The binder covers a patch on a C-type lysozyme inhibitor domain-containing protein from Psychrobacter. This surface consists mainly of β-strands and adjoining loops, and mixes nonpolar side chains with polar and charged ones. The binder, a helical miniprotein of 85 residues, meets it chiefly through its first helix.

Target sequence: MKKLLVLTPAVLALAACANNPFVGSDQTGATNQVVNSYTCEGNGKVTAAYAADGSAADLNITMPKFGISNQKVIMTQAVSGSGTRYVNNDNPKMNLQWQTKADYGVISAKLANGKEYSVNCTM

Starting binder sequence: SPELQKVRDRLELFLDQLYWLAEWWGDEESMRRVERAAELVEKILPRSLEKAKEVDRKVKRIARTNASSVEAIKKVLKVVEEAAQ

Co-folded model of the target and the binder:
Amino acid sequence: MKKLLVLTPAVLALAACANNPFVGSDQTGATNQVVNSYTCEGNGKVTAAYAADGSAADLNITMPKFGISNQKVIMTQAVSGSGTRYVNNDNPKMNLQWQTKADYGVISAKLANGKEYSVNCTM
Amino acid sequence: SPELQKVRDRLELFLDQLYWLAEWWGDEESMRRVERAAELVEKILPRSLEKAKEVDRKVKRIARTNASSVEAIKKVLKVVEEAAQ
């Protein structure tokens, strides 16, 4: 059986929705999630699904220049001076940073070999 | 103006991104260079939309070259310093 694990439960009890529809766990992929699609330089694309509480973002990254297609990455919110910043440092081969402000985003990568890349994106 | 606000948003985002890349490397000198560039951008933005657009174009090109954060920050600071004169 090759069913994907349901990481995003579809429904939570809506009793809390009268006051705060974003209260509750296990709403990843639920109606409270915000999804934005970005077009990036080099024919790239980022699709970002933001958790309702702002703590995380699920990215789907396509960057042909780097041989990346539909790469899924879970990002955690981090401190920023302007706009919103998300990071993933769990992959020992690559650190990722996703920063957004208004319609703009920047995806940045730092590789274990010391190389860096940054790509501008726009909604 | 909406056009100026778009330039401001993109420049502020890019500078913030460079700051945190520098912090990832522990490069305090580069972090200070970004802070200086940000100060100068704040002086440029109210003075000339055309100068702001020129800076934005040059900064975007620097980002697309995939230069290291240290080299990108040096180039960005130079572009901003020249524009602020």

All structures and binding effects described here are computed rather than measured. Each variant is built on and compared with the current lead, which is initially the starting binder.

## Variant 1: A67E

The substitution A67E leaves predicted binding essentially unchanged. Ala67 lies in a binder loop and only grazes target Glu116, and the longer glutamate does no more. The starting binder remains the current lead.

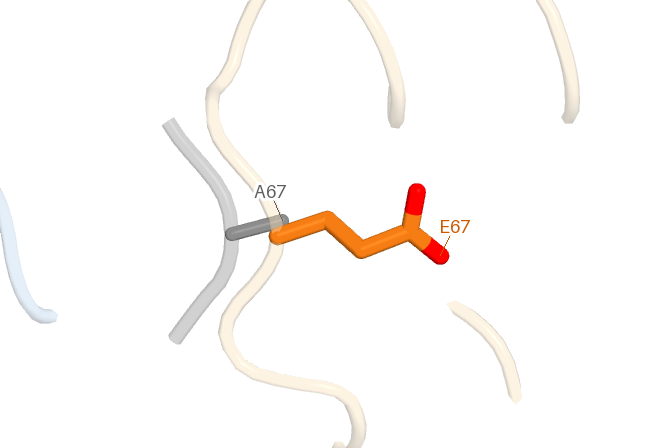
A67E is shown with the old side chain gray and the new one orange; target residues, blue in the close-ups, are too distant to be drawn here. Throughout, dashed lines are the polar contacts of just the one model drawn; a bond that most other predictions lack is treated as absent in the text.

## Variant 2: E12Y

With E12Y, computed binding goes down sharply. Glu12, on the binder's first helix, forms a salt bridge with target Lys101. The tyrosine variant cannot be placed reliably on the target, but losing this charge pair is a likely cause. Glu12 stays.

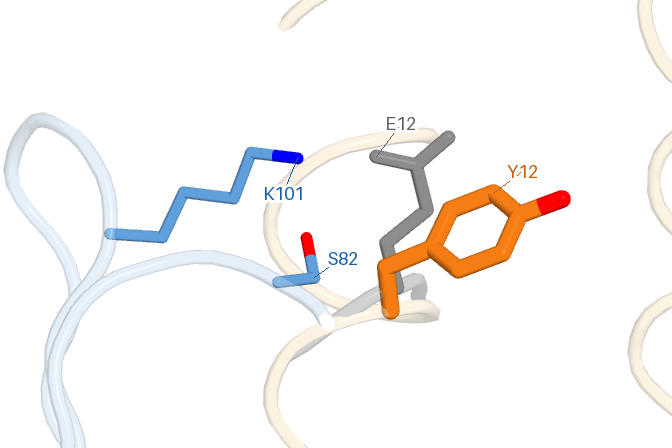
E12Y is overlaid on the earlier design's pose, beside target Ser82 and Lys101.

## Variant 3: D9R

D9R ranks lower and is set aside. Asp9, early in the binder's first helix, rests against target Lys101, Ala102 and Tyr104. The variant's binding geometry is uncertain, although a positive arginine would plausibly be repelled by that lysine.

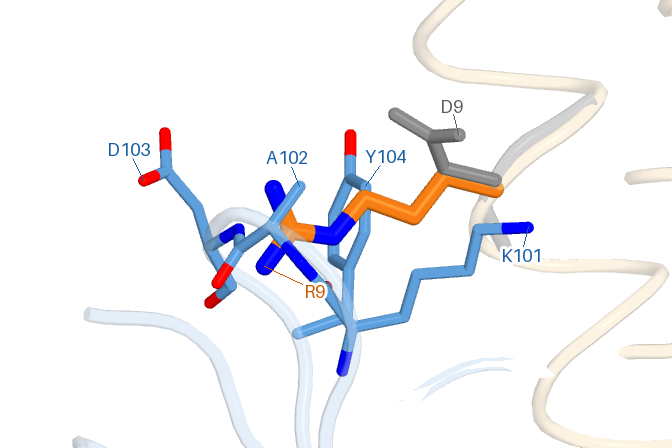
D9R is superimposed on the earlier pose, with target Lys101, Ala102, Asp103 and Tyr104.

## Variant 4: A63Q

A63Q brings a predicted loss. Ala63, on the binder's third helix, makes only marginal contact with target Asn120, and the variant yields no dependable model of the complex. The contacts do not explain the loss, and alanine is kept.

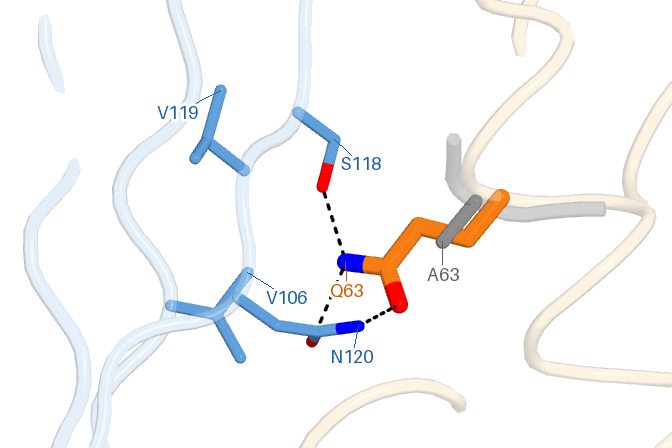
A63Q is shown near target Val106, Ser118, Val119 and Asn120.

## Variant 5: W25K

Predicted binding is improved by W25K. Trp25, on the binder's first helix, lies against target Lys110, Gly114 and Glu116 and hydrogen-bonds to the glutamate. Lysine replaces these contacts with a salt bridge to Glu116, while binder Trp24 loses a backbone hydrogen bond to target Lys110. The charge pair appears to outweigh what is given up, and this variant becomes the current lead.

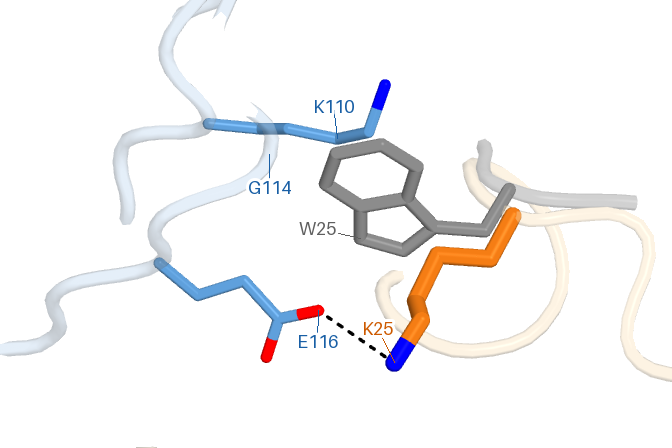
W25K is shown with target Lys110, Gly114 and Glu116.

## Variant 6: D16R, K25G and S68E

Together, D16R, K25G and S68E cause a large predicted loss, and none is retained. In the current lead, Asp16 hydrogen-bonds to target Gln99 and the backbone of target Gly81, Lys25 pairs with target Glu116, and the loop residue Ser68 brushes that same glutamate. Arginine may crowd the target loop, glycine cannot form the salt bridge, and Glu68 may repel Glu116. No reliable pose emerges, and the effects cannot be separated.

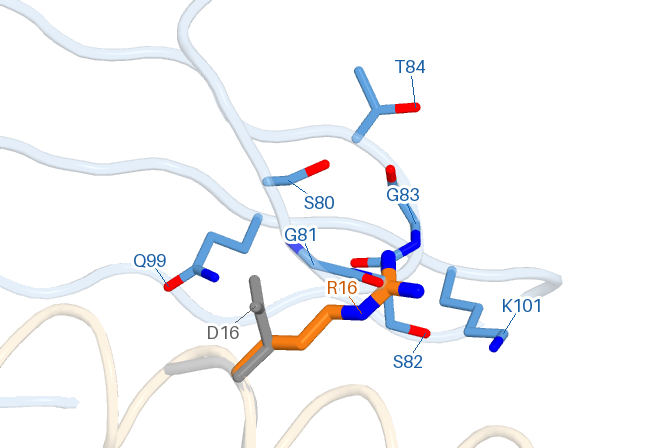
D16R is overlaid on the earlier pose, with target residues including Gly81, Ser82, Gln99 and Lys101.

## Variant 7: W20N

W20N ranks about level with the current lead. Trp20, on the binder's first helix, packs against target Val79, Ser80 and Arg85, whereas asparagine keeps the Arg85 contact and hydrogen-bonds to target Gln99. Elsewhere, binder Lys25 gains packing against target Glu116, and binder Asn66 hydrogen-bonds to target Lys65. These additions may offset the lost aromatic packing. The substitution is not carried forward.

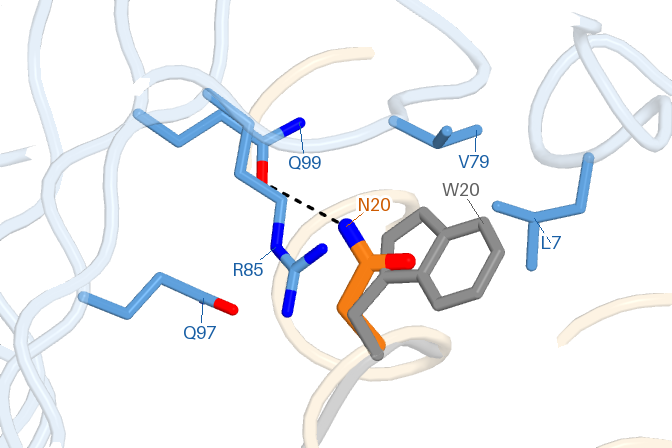
W20N is shown with the old binder laid onto the new pose, near target Val79, Arg85, Gln97 and Gln99.

## Variant 8: D9L, E12D and A67R

The combination of D9L, E12D and A67R ranks far lower and is dropped. Leucine removes a negative charge beside target Lys101. Aspartate shortens binder Glu12, which in the current lead reaches both that lysine and target Ser82, while binder Ala67 has no stable contact to lose. Weaker pairing around Lys101 is a reasonable inference, but the variant's placement is uncertain and no single substitution can be blamed.

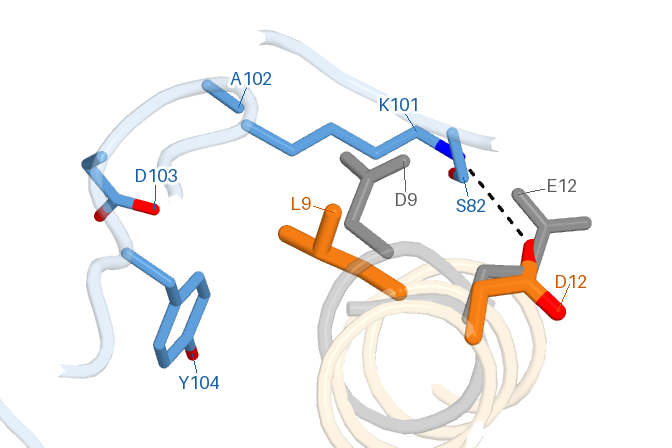
D9L and E12D are shown with target Ser82 and Lys101 through Tyr104.

## Variant 9: Q17V

Q17V produces a large predicted gain. Gln17, midway along the binder's first helix, packs against target Gln99 and Val106 and hydrogen-bonds to target Ser108 and Ser118. Valine keeps the packing without the hydrogen bonds, suggesting that a compact nonpolar group suits the surface at Val106 better than an amide that must shed water. Binder Trp24 also regains its backbone hydrogen bond to target Lys110, while binder Trp20 loses contact with target Ser80. This variant becomes the current lead.

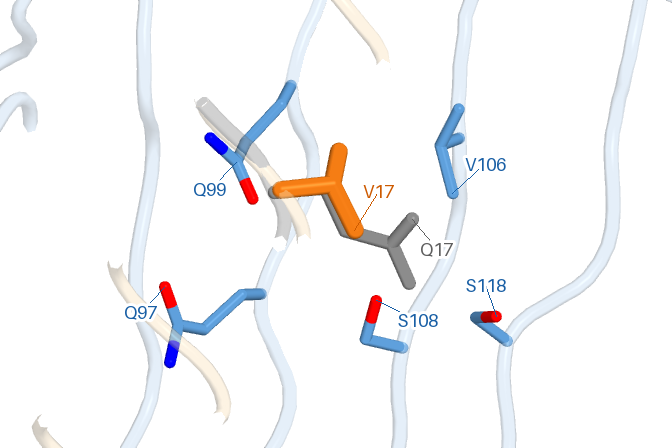
Q17V is shown among target Gln97, Gln99, Val106, Ser108 and Ser118.

## Variant 10: W20N

When W20N is made alongside Val17, predicted binding is reduced. Asparagine still touches target Arg85 but gives up target Val79, and binder Trp24 loses contact with target Ser108. The hydrogen bond to target Gln99 seen in variant 7 is absent, which may leave the lost packing uncompensated. The current lead keeps Trp20.

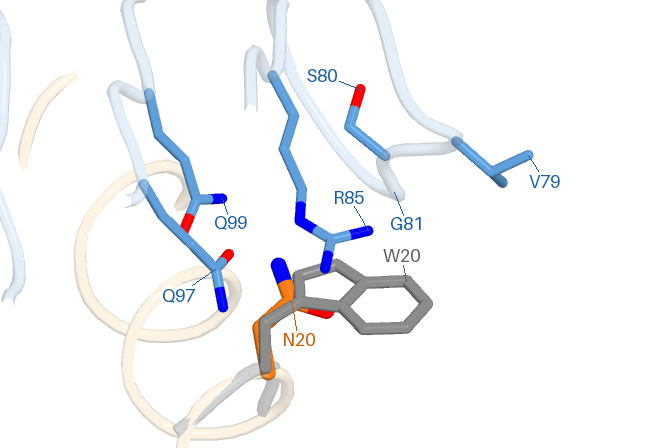
W20N is shown with target Val79, Ser80, Gly81, Arg85, Gln97 and Gln99.

## Variant 11: L13P, W20N and W24Q

With L13P, W20N and W24Q, computed binding goes down steeply, and the set is discarded. Binder Leu13 nestles against target Gln99 through Lys101 and Tyr104 through Val106. Proline there probably distorts the helix, while the other substitutions remove large rings that cover target residues including Val79 and Lys110. The variant has no trustworthy pose, and each substitution's share is unknown.

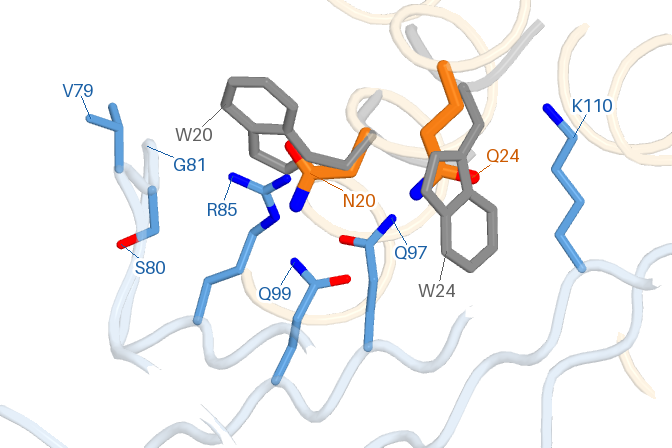
W24Q and W20N are overlaid on the earlier pose, with target residues including Val79, Arg85, Gln97 and Lys110.

## Variant 12: W24D

W24D has little effect on predicted binding and is not adopted. Binder Trp24 spreads across target Asn95 through Gln97 and Ser108 through Lys110, whereas aspartate forms a salt bridge with Lys110. Binder Trp20 regains contact with target Ser80, and binder Asp9 loses contact with target Tyr104. A charge pair seems able to stand in for broad aromatic packing here.

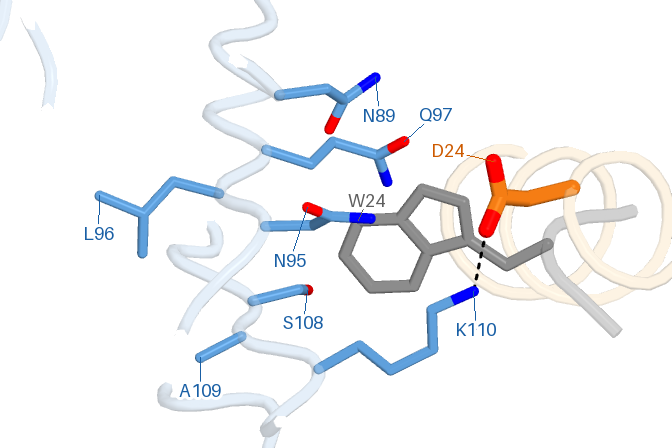
W24D is shown with target Asn89, Asn95 through Gln97, and Ser108 through Lys110.

## Variant 13: A67S

Computed binding holds steady with A67S. Binder Ala67 has no persistent partner, and serine merely skims target Glu116, probably too lightly to matter. Binder Trp20 again picks up target Ser80. The current lead stands.

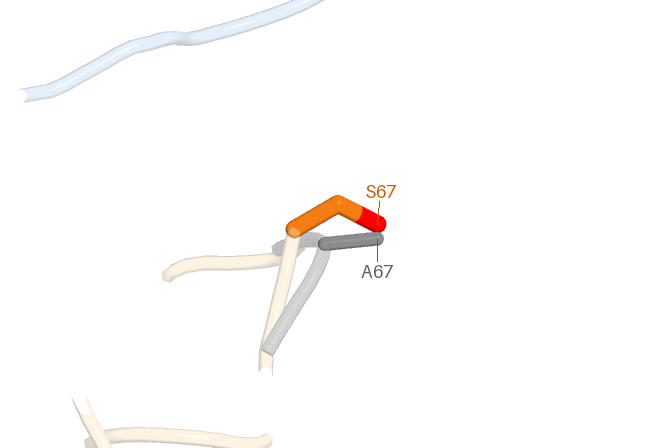
A67S is shown with no target residue near enough to be drawn.

## Variant 14: D16S

D16S greatly reduces predicted binding, so Asp16 stays. Serine preserves the hydrogen bond to target Gln99 but loses both the packing against target Gly81 and the hydrogen bond to its backbone. This suggests that the binder depends on gripping that loop, where a carboxylate offers more reach and accepts hydrogen bonds more strongly than a hydroxyl.

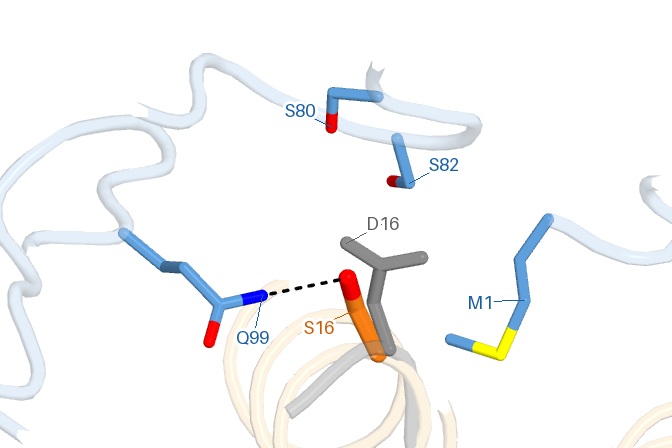
D16S is shown with the old binder laid onto the new pose, near target Ser80, Ser82 and Gln99.

## Variant 15: W20N, W24D and A67E

Combining W20N, W24D and A67E improves predicted binding, and this variant becomes the current lead. Binder Asn20 gives up target Val79, keeps target Arg85 and hydrogen-bonds to target Gln99. Binder Asp24 trades the tryptophan's contacts for a salt bridge with Arg85. Binder Glu67, unlike the unengaged alanine, packs against target Lys115 and Tyr117, forming a salt bridge with the former, a hydrogen bond with the latter and a backbone-to-backbone hydrogen bond with target Glu116. In addition, binder Phe14 meets target Val106 and Ser118, and binder Asp16 hydrogen-bonds to the backbone of target Ser82.

None of these substitutions ranks higher alone, although A67E is tested singly only in the starting binder. The gain therefore appears cooperative, perhaps because removing both bulky rings lets the binder settle differently.

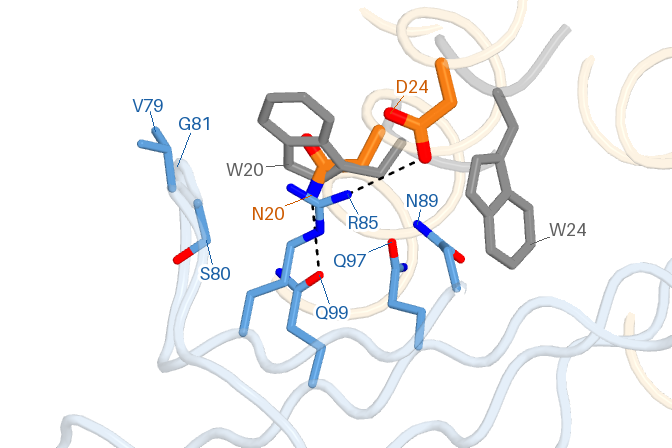
W24D and W20N are shown with target residues including Val79, Arg85, Gln97 and Gln99.

## Variant 16: E67H

E67H gives neither a predicted gain nor a loss. Histidine retains the packing against target Lys115 and Tyr117 and the backbone hydrogen bond with target Glu116, but loses the salt bridge and the hydrogen bond to Tyr117. Packing and backbone pairing may thus matter more here than charge. The current lead keeps Glu67.

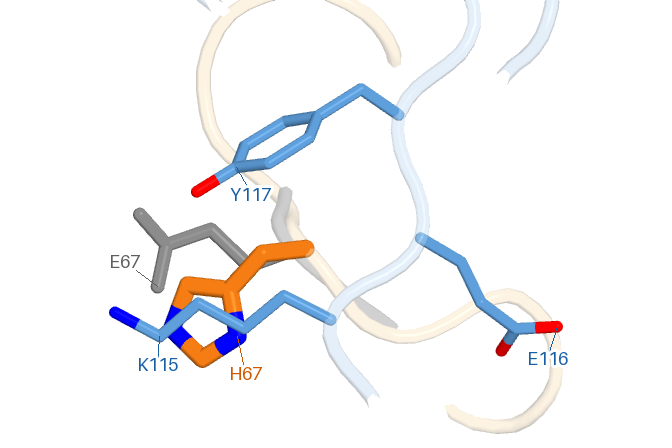
E67H is shown with target Lys115, Glu116 and Tyr117.

## Final design and interface preferences

Variant 15 is the best design overall. It carries Q17V, W20N, W24D, W25K and A67E, and ranks far higher than the starting binder, with a confidently predicted interface.

Final binder sequence: SPELQKVRDRLELFLDVLYNLAEDKGDEESMRRVERAAELVEKILPRSLEKAKEVDRKVKRIARTNESSVEAIKKVLKVVEEAAQ

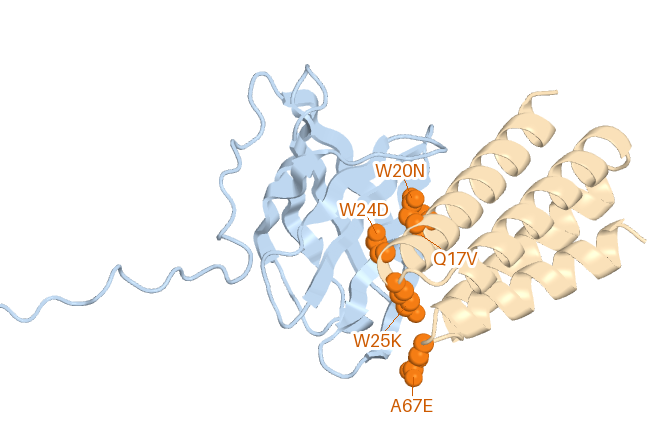
The whole final complex is shown with the target pale blue, the binder pale orange and the side chains that differ from the start as orange spheres.

The predictions favor a binder helix with a nonpolar center, in which Leu13, Phe14 and a compact Val17 gather around target Val106. Complementary polar groups surround this center: binder Asp9 and Glu12 pair with target Lys101, binder Asp16 holds the target backbone at Gly81 and Ser82, and binder Lys25 pairs with target Glu116.

Small polar side chains at binder positions 20 and 24, facing target Arg85, are favored in combination with a loop residue at 67, glutamate or histidine, that lies against target Lys115 and Tyr117. Binder Arg64 and Ser69 add polar contacts with target Glu41 and Glu116, respectively, though neither position is varied.

The predictions disfavor arginine at binder position 9, tyrosine at 12, serine at 16 and glutamine at 17 or 63. Proline and glycine in the first helix also seem best avoided, although the evidence comes only from combined substitutions.